Changes to an antibody Fv against a Micrococcales alcohol dehydrogenase

The target was alcohol dehydrogenase from Micrococcales, possibly a single domain of it: MRRCSRTACAAEAVATLTYDYADSMAVLGPLAFTREPHSYDLCARHAERTSAPRGWQIIRHVTLGEVGFTA

The starting Fv, with heavy and light chains each numbered sequentially, was: VH: EVQLVQSGAEVKKPGSSVKVSCKASGGTFSKSIISWVRQAPGQGLEWMGVIILEFGTINYAQKFQGRVTITADESTSTAYMELSSLRSEDTAVYYCARGGDNPNDYSGFGYWGQGTLVTVSS VL: NFMLTQPHSVSESPGKTVTISCTRSSGSIIIQFVQWYQQRPGSAPTTVIYDDDYRHSGVPDRFSGSIDSSSNSASLTISGLKTEDEADYYCQSYDSSTHELVFGGGTKLTVL

Computed backbone of the complex, before any changes:
Amino acid sequence: MRRCSRTACAAEAVATLTYDYADSMAVLGPLAFTREPHSYDLCARHAERTSAPRGWQIIRHVTLGEVGFTA
Amino acid sequence: EVQLVQSGAEVKKPGSSVKVSCKASGGTFSKSIISWVRQAPGQGLEWMGVIILEFGTINYAQKFQGRVTITADESTSTAYMELSSLRSEDTAVYYCARGGDNPNDYSGFGYWGQGTLVTVSS
Amino acid sequence: NFMLTQPHSVSESPGKTVTISCTRSSGSIIIQFVQWYQQRPGSAPTTVIYDDDYRHSGVPDRFSGSIDSSSNSASLTISGLKTEDEADYYCQSYDSSTHELVFGGGTKLTVL
Repeated sequence: MRRCSRTACAAEAVATLTYDYADSMAVLGPLAFTREPHSYDLCARHAERTSAPRGWQIIRHVTLGEVGFTA
Repeated sequence: EVQLVQSGAEVKKPGSSVKVSCKASGGTFSKSIISWVRQAPGQGLEWMGVIILEFGTINYAQKFQGRVTITADESTSTAYMELSSLRSEDTAVYYCARGGDNPNDYSGFGYWGQGTLVTVSS
Repeated sequence: NFMLTQPHSVSESPGKTVTISCTRSSGSIIIQFVQWYQQRPGSAPTTVIYDDDYRHSGVPDRFSGSIDSSSNSASLTISGLKTEDEADYYCQSYDSSTHELVFGGGTKLTVL
């Protein structure tokens, strides 16, 4: 089980945040199949509240917090 | 185990500059996000700016733009804040503070330095 | 741009519960996480709560953080008050439009 990388967070990771320094982009996408340098796994709550520093763009490839069909 | 140890107290004259150091230990310095926060006597906390080492970015609070310079030296794991054109209103305790190890931890602090008193008097 | 408004002071007796509010003036409180810092007299601040409701390492479980979106506020709640809890408390959030950190004005907690 992959866990959220925030300190003290025990939640299951659902997304991967990846930083692309060449293009100054922070890409938030589905949980990555393979781990890459400068990538960080996040739970839905922490992924939703991710921002980018000044001079960087954040690109969101997922809608987080979607209700599962088993509801 | 993240520790931030700051340089000692300073007394400065108006119009001069001060440079405060913040030596970090524990964690990975190249992933550090170091902010500077000051507190005038009897007053609240005031954010001055941040250096995000992994991205090589620096952002200053608008109030201090043009007077504050934040730098870092990776070889000594030390961040610096320099405030120029000092006035009596700059008398304060200056803190460095660090977020966690996550690249987006610039939104808050987990660790604080002990503070450096800077007194600006004629 | 927004401000975080805290009461200037609160007081309560040992053993009781106190809640310190932190109200965001514009934009929703849930947009960015809220942190809480404790500053005892003559000391550097220490982190009590981060990311709205996580206790920092070593912080007793009688400290808790919460968010109320209907009042657009965060709260720090301290139960079982002890005299050692007497301190200044600051909330803090992040302004993503200016890339600045924003502190509340601080609340002096007196334990009578």

Every structure and binding outcome here came from computational prediction, and none was measured in an experiment.

1. The first step was heavy P103→L in CDR-H3, where the proline rested against target Y19 and Y40. Predicted affinity stayed about level, and the starting design remained the parent, the design each step built on. Leucine hydrogen-bonded to target Y19 through its backbone and exchanged Y40 for P53, apparently an even trade.

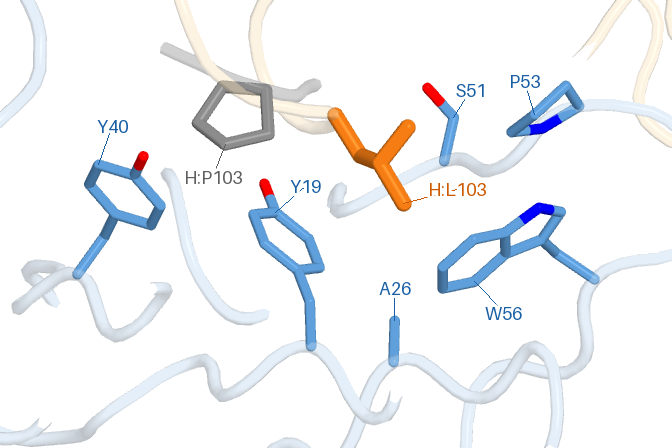
Heavy P103→L near target Y19, Y40 and P53, with the old side chain gray, the new one orange and target residues blue. The close-ups each come from a single predicted structure, whose polar contacts are dashed; the discussion ignores those that don't recur across predictions.

2. Heavy K31→F replaced a CDR-H1 lysine that only grazed target Y40. The modelled interface was no better or worse, and the change was dropped. Phenylalanine found no lasting contact, so its ring probably had nothing to bury itself against.

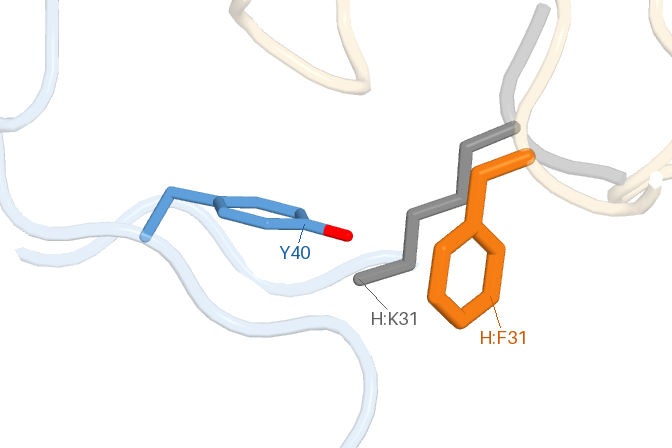
Heavy K31→F beside target Y40.

3. In CDR-L3, light S96→I replaced a serine with no stable target partner. Predicted affinity increased, and this became the parent. Isoleucine merely brushed target S51, while heavy Y106 gained a hydrogen bond to that serine, so the benefit may have been indirect.

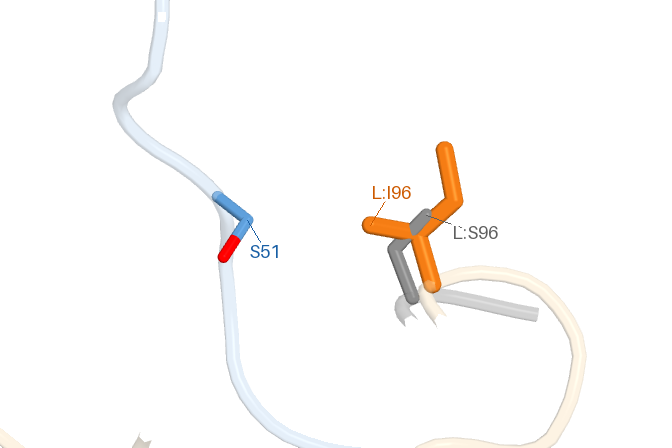
Light S96→I beside target S51.

4. Next came light Y50→A and Y54→A. The first tyrosine, in the framework, lay against target T7 and hydrogen-bonded to its backbone; the second, in CDR-L2, covered target A8, C9 and H46. Predicted binding hardly moved, and the parent stayed. The alanines gave up nearly all those contacts, while light D51 settled against target R6. Either the rings contributed little or that shift compensated.

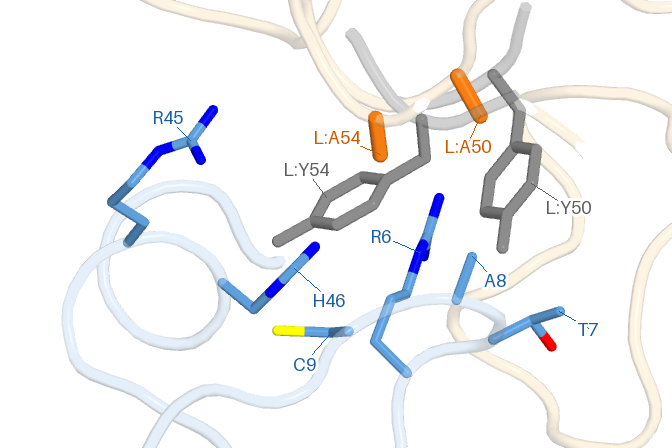
Light Y50→A and Y54→A with target T7, A8, C9 and H46.

5. Heavy F55→L altered a CDR-H2 ring lying against target Y19, Y21 and W56, and heavy G110→L altered a CDR-H3 glycine with no regular contact. The modelled interface improved greatly, and both were carried forward. Heavy L55 kept all three aromatic partners, and heavy L110 reached target T7. A better fit among the rings or the added packing could have been responsible; this step did not separate them.

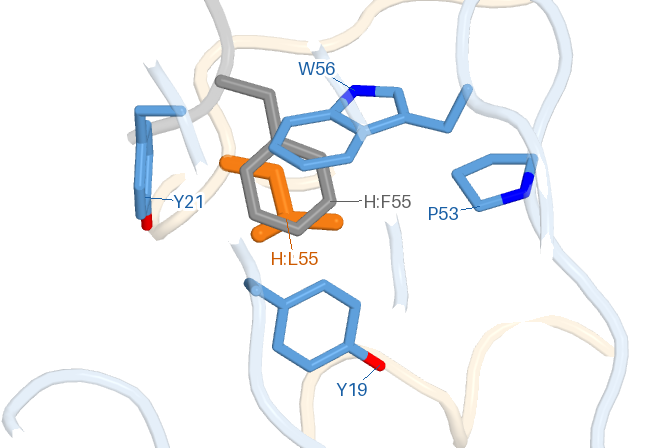
Heavy F55→L among target Y19, Y21, P53 and W56.

6. Three CDR-H3 changes came together: heavy N102→L, P103→A and Y106→F. The asparagine hydrogen-bonded to target S5, the proline touched target Y19 and Y40, and the tyrosine hydrogen-bonded to target S51 and A52. Predicted affinity was essentially unchanged, so none was kept. Leucine packed against target S5, R6 and Y40, alanine retained Y19, and phenylalanine lay along S51 to P53. Nonpolar contact may have offset the lost hydrogen bonds.

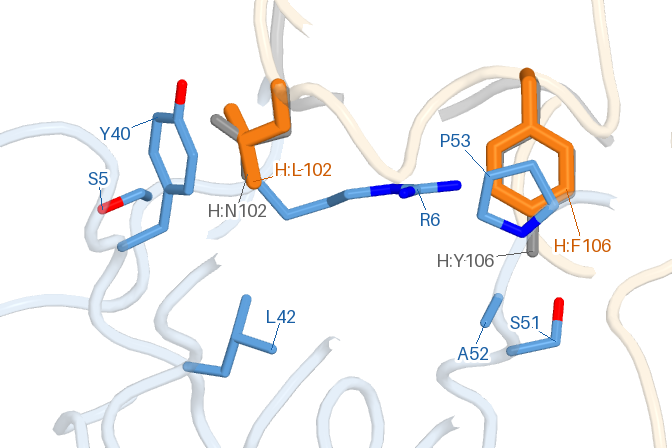
Heavy Y106→F and N102→L with target S5, R6, Y40 and S51 to P53.

7. Heavy P103→S was combined with light F33→W and D51→E. The proline met target Y19 and Y40, and the CDR-L1 phenylalanine sat on the target helix at R45, H46 and R49. The CDR-L2 aspartate formed a salt bridge with target R6 and hydrogen bonds with R45 and H46. The set was predicted to impair binding severely and was discarded. Serine scarcely reached target Y19, although tryptophan and glutamate kept their predecessors' contacts. Hydrogen bonds from heavy N102 and light Q32 disappeared, suggesting that extra bulk or a looser loop had shifted the fit.

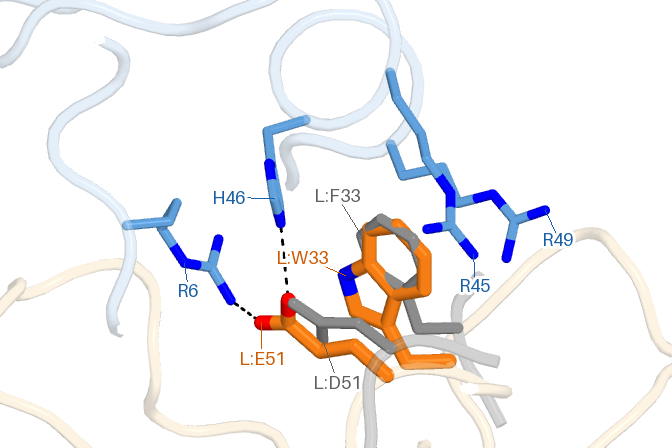
Light F33→W and D51→E with target R6, R45, H46 and R49.

8. Heavy N59→T replaced a CDR-H2 asparagine hydrogen-bonded to target R54, and heavy S107→D replaced a CDR-H3 serine just touching target R6. Predicted affinity held steady, and the parent stood. Threonine kept the packing without the hydrogen bond, while aspartate formed a salt bridge to target R6. Gain and loss may have cancelled.

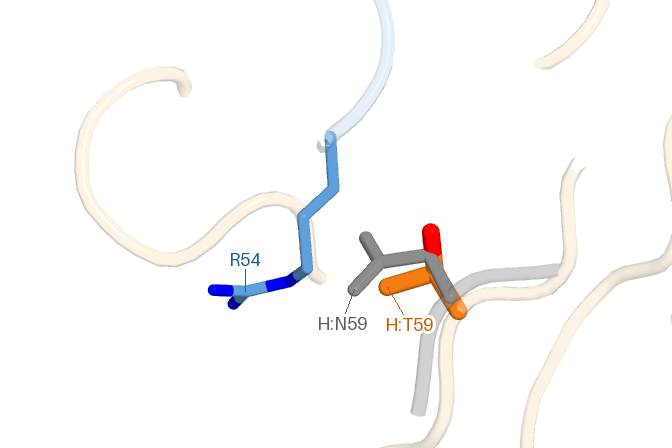
Heavy N59→T beside target R54.

9. This step joined heavy N104→D with light Y54→F and H99→Y. The CDR-H3 asparagine hydrogen-bonded to target R6, Y19 and T50, the tyrosine touched target A8, and the CDR-L3 histidine bonded to the backbone of target A52 and R54. The modelled interface improved, and all three entered the parent. Aspartate made a salt bridge with target R6, phenylalanine made only glancing contacts, and the new tyrosine lay against target P53 and R54. Charge pairing and broader ring packing were both plausible causes, though neither was isolated.

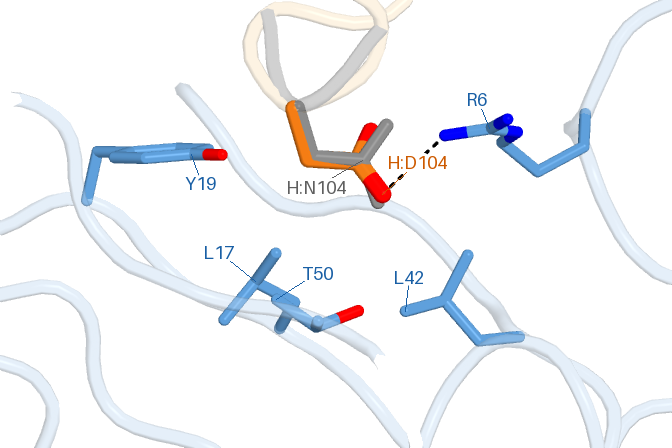
Heavy N104→D with target R6, L17, Y19 and T50.

10. Heavy Y106→K replaced the tyrosine that rested on target P53 and hydrogen-bonded to S51 and A52. Predicted affinity decreased sharply, and tyrosine stayed. The complex could not be modelled reliably, so the new contacts were unknown. A flexible, charged chain was probably a poor substitute for a flat ring on this arginine-rich target.

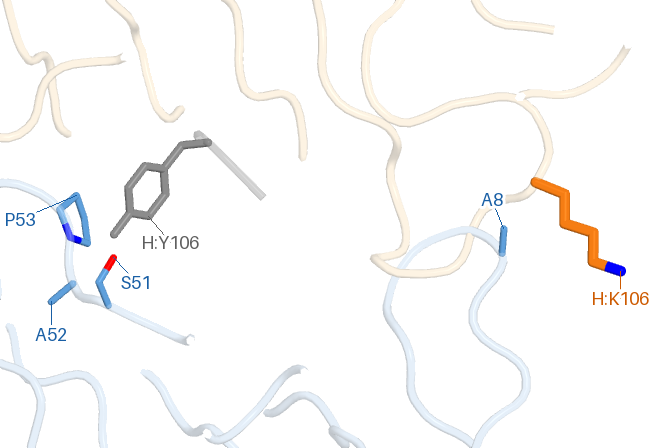
Heavy Y106→K, laid onto the parent's pose, with target S51, A52 and P53.

11. Heavy D104→Q and Y106→V came with light Y50→N. The aspartate paired with target R6, the heavy tyrosine bonded to target S51 and A52, and the light tyrosine bonded to the backbone of target T7. The modelled interface deteriorated, and the parent was retained. Glutamine only skimmed its neighbors, and the other two held no steady contact. Losing a salt bridge and two rings together likely explained the decline.

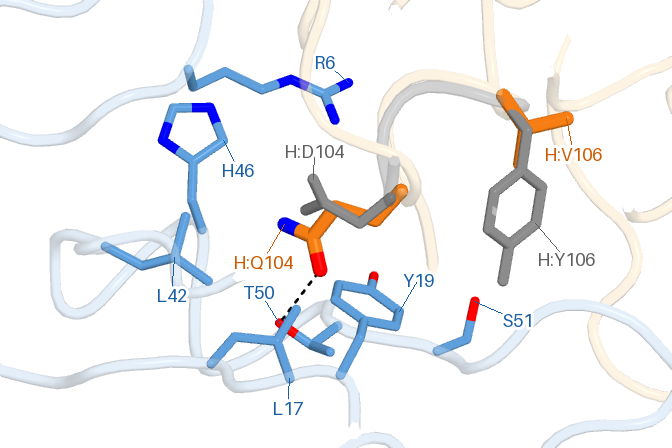
Heavy D104→Q and Y106→V with target R6, L17, Y19 and S51.

12. Heavy L110→A accompanied light I30→L and F33→K in CDR-L1. The leucine touched target T7, the isoleucine's backbone bonded to target R49, and the phenylalanine covered the target helix. Predicted affinity fell steeply, and none was kept. No dependable binding geometry emerged. Lysine beside target R45 and R49 could have been repelled, but the other changes may have shared the blame.

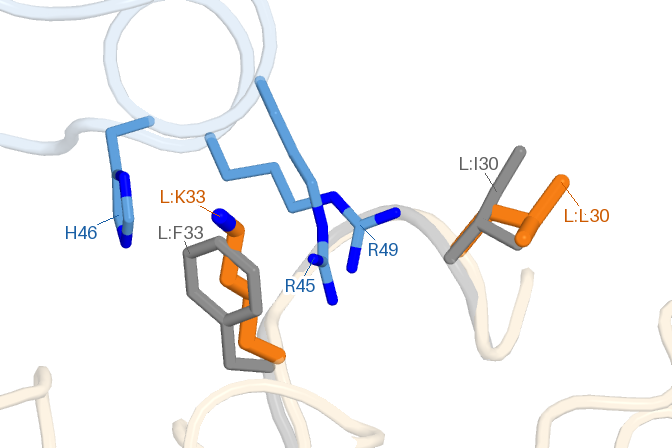
Light F33→K and I30→L, laid onto the parent's pose, with target R45, H46 and R49.

13. Then came heavy I52→L in CDR-H2, heavy P103→A and light F33→I. The old residues touched target P53, the target Y19 and Y40 pair, and the target helix, respectively. These changes were predicted to impair binding greatly and were set aside. Both heavy replacements kept their partners, whereas light I33 barely reached target R6 and R49. Loss of the ring against the helix was therefore the likeliest cause.

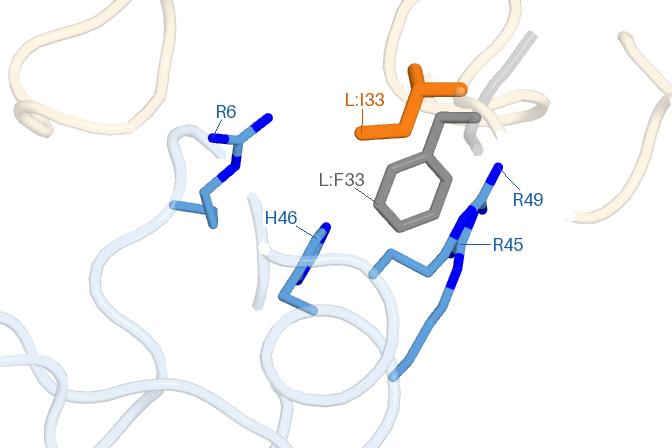
Light F33→I with target R6, R45, H46 and R49.

14. Heavy L55→V and P103→M altered a leucine nestled among target Y19, Y21, P53 and W56, and the proline against target Y19 and Y40. The modelled interface deteriorated badly, leaving the parent in place. Methionine preserved the proline's contacts, but valine lost target Y19 and P53. It was probably too short to span the patch.

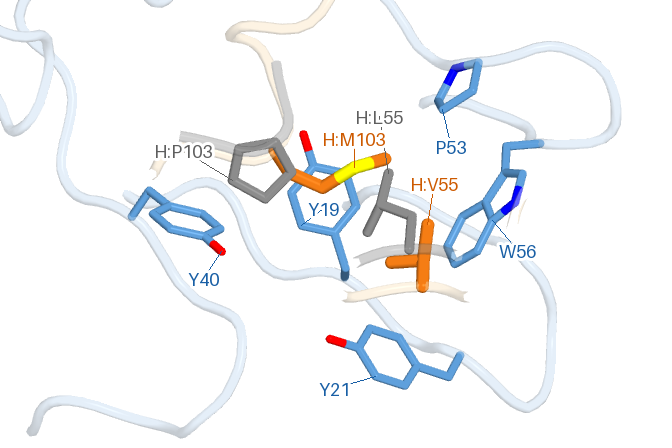
Heavy L55→V and P103→M with target Y19, Y21, Y40, P53 and W56.

15. Heavy L55→F, alone, returned the starting residue to where leucine met target Y19, Y21, P53 and W56. The result was a large decrease in predicted affinity, so leucine stayed. Phenylalanine touched the same four residues, but neighboring heavy E54 exchanged its backbone hydrogen bond to target Y21 for side-chain bonds. Shape seemed to matter here, suggesting that this leucine had contributed to the gain in step 5.

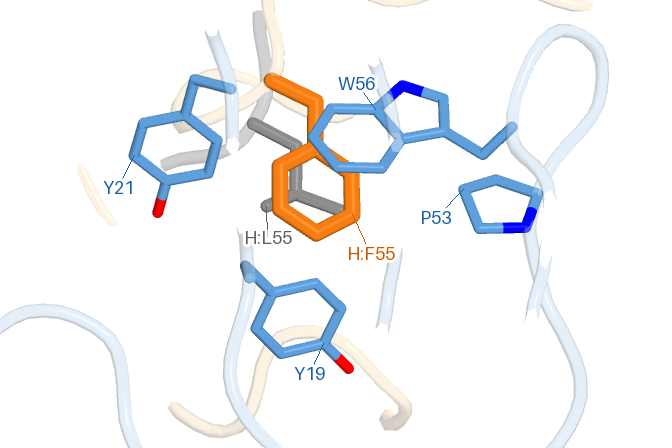
Heavy L55→F among target Y19, Y21, P53 and W56.

16. Light I31→Y replaced a CDR-L1 isoleucine at the fringe of target R49. It was predicted to leave binding much the same and was not adopted. Tyrosine stayed equally peripheral, so its larger ring presumably added little.

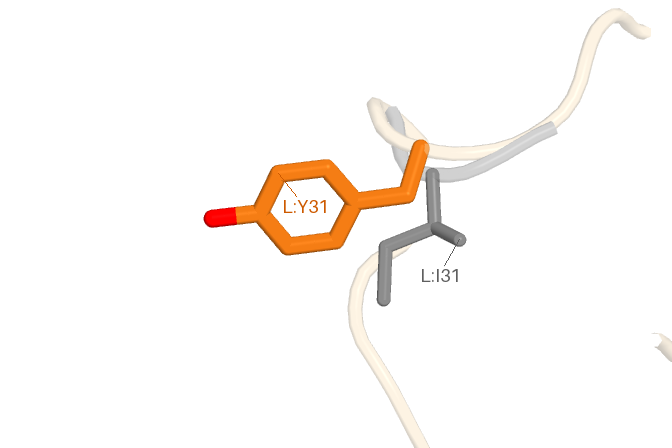
Light I31→Y, with no target residue close enough to be drawn.

17. Heavy E54→Q, P103→I and D104→A were made together. The CDR-H2 glutamate hydrogen-bonded to target Y21 and Y40, the proline touched target Y19 and Y40, and the aspartate paired with target R6. Predicted affinity decreased, and the parent was kept. Glutamine and isoleucine maintained their predecessors' contacts, while alanine lost the salt bridge and a backbone bond to target Y19. As in step 11, removing that aspartate was a likely contributor.

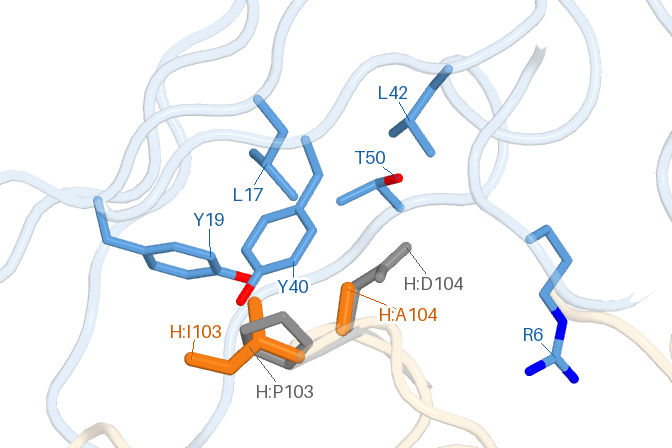
Heavy D104→A and P103→I with target R6, L17, Y19 and Y40.

The best design overall was the one from step 9, with predicted binding far better than at the start. It carried heavy F55→L, N104→D and G110→L, and light Y54→F, S96→I and H99→Y.

Its sequence was: VH: EVQLVQSGAEVKKPGSSVKVSCKASGGTFSKSIISWVRQAPGQGLEWMGVIILELGTINYAQKFQGRVTITADESTSTAYMELSSLRSEDTAVYYCARGGDNPDDYSGFLYWGQGTLVTVSS VL: NFMLTQPHSVSESPGKTVTISCTRSSGSIIIQFVQWYQQRPGSAPTTVIYDDDFRHSGVPDRFSGSIDSSSNSASLTISGLKTEDEADYYCQSYDISTYELVFGGGTKLTVL

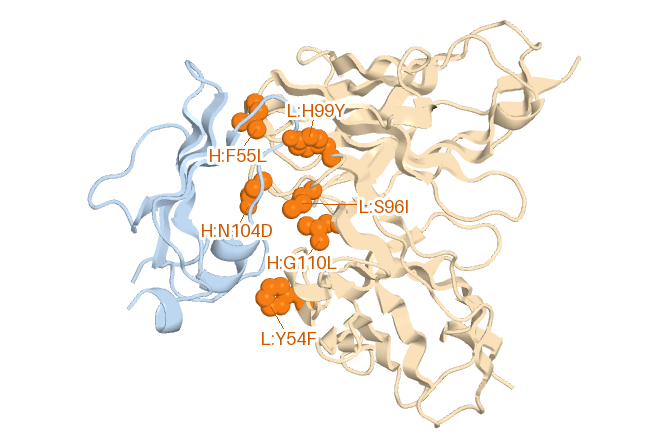
The whole final complex, with the target pale blue, the binder pale orange and side chains that differ from the start as orange spheres.

So what did this target want from a binder? The predictions favored leucine at heavy 55 against target Y19, Y21, P53 and W56, and an aromatic ring at heavy 106 along target S51 to P53. Single changes supported both. Combined changes pointed, less firmly, to phenylalanine at light 33 on the target helix and aspartate at heavy 104 beside target R6. Further acids at heavy 105 and light 51 to 53 paired with the target's arginines. Isoleucine was favored at light 96, and the best design also had leucine at heavy 110 and tyrosine at light 99 for packing.

Heavy 31 and 103 and light 31, 50 and 54 tolerated some substitution. The predictions argued against phenylalanine or valine at heavy 55 and lysine or valine at heavy 106. They also disfavored every variant that replaced light F33 or neutralized heavy D104.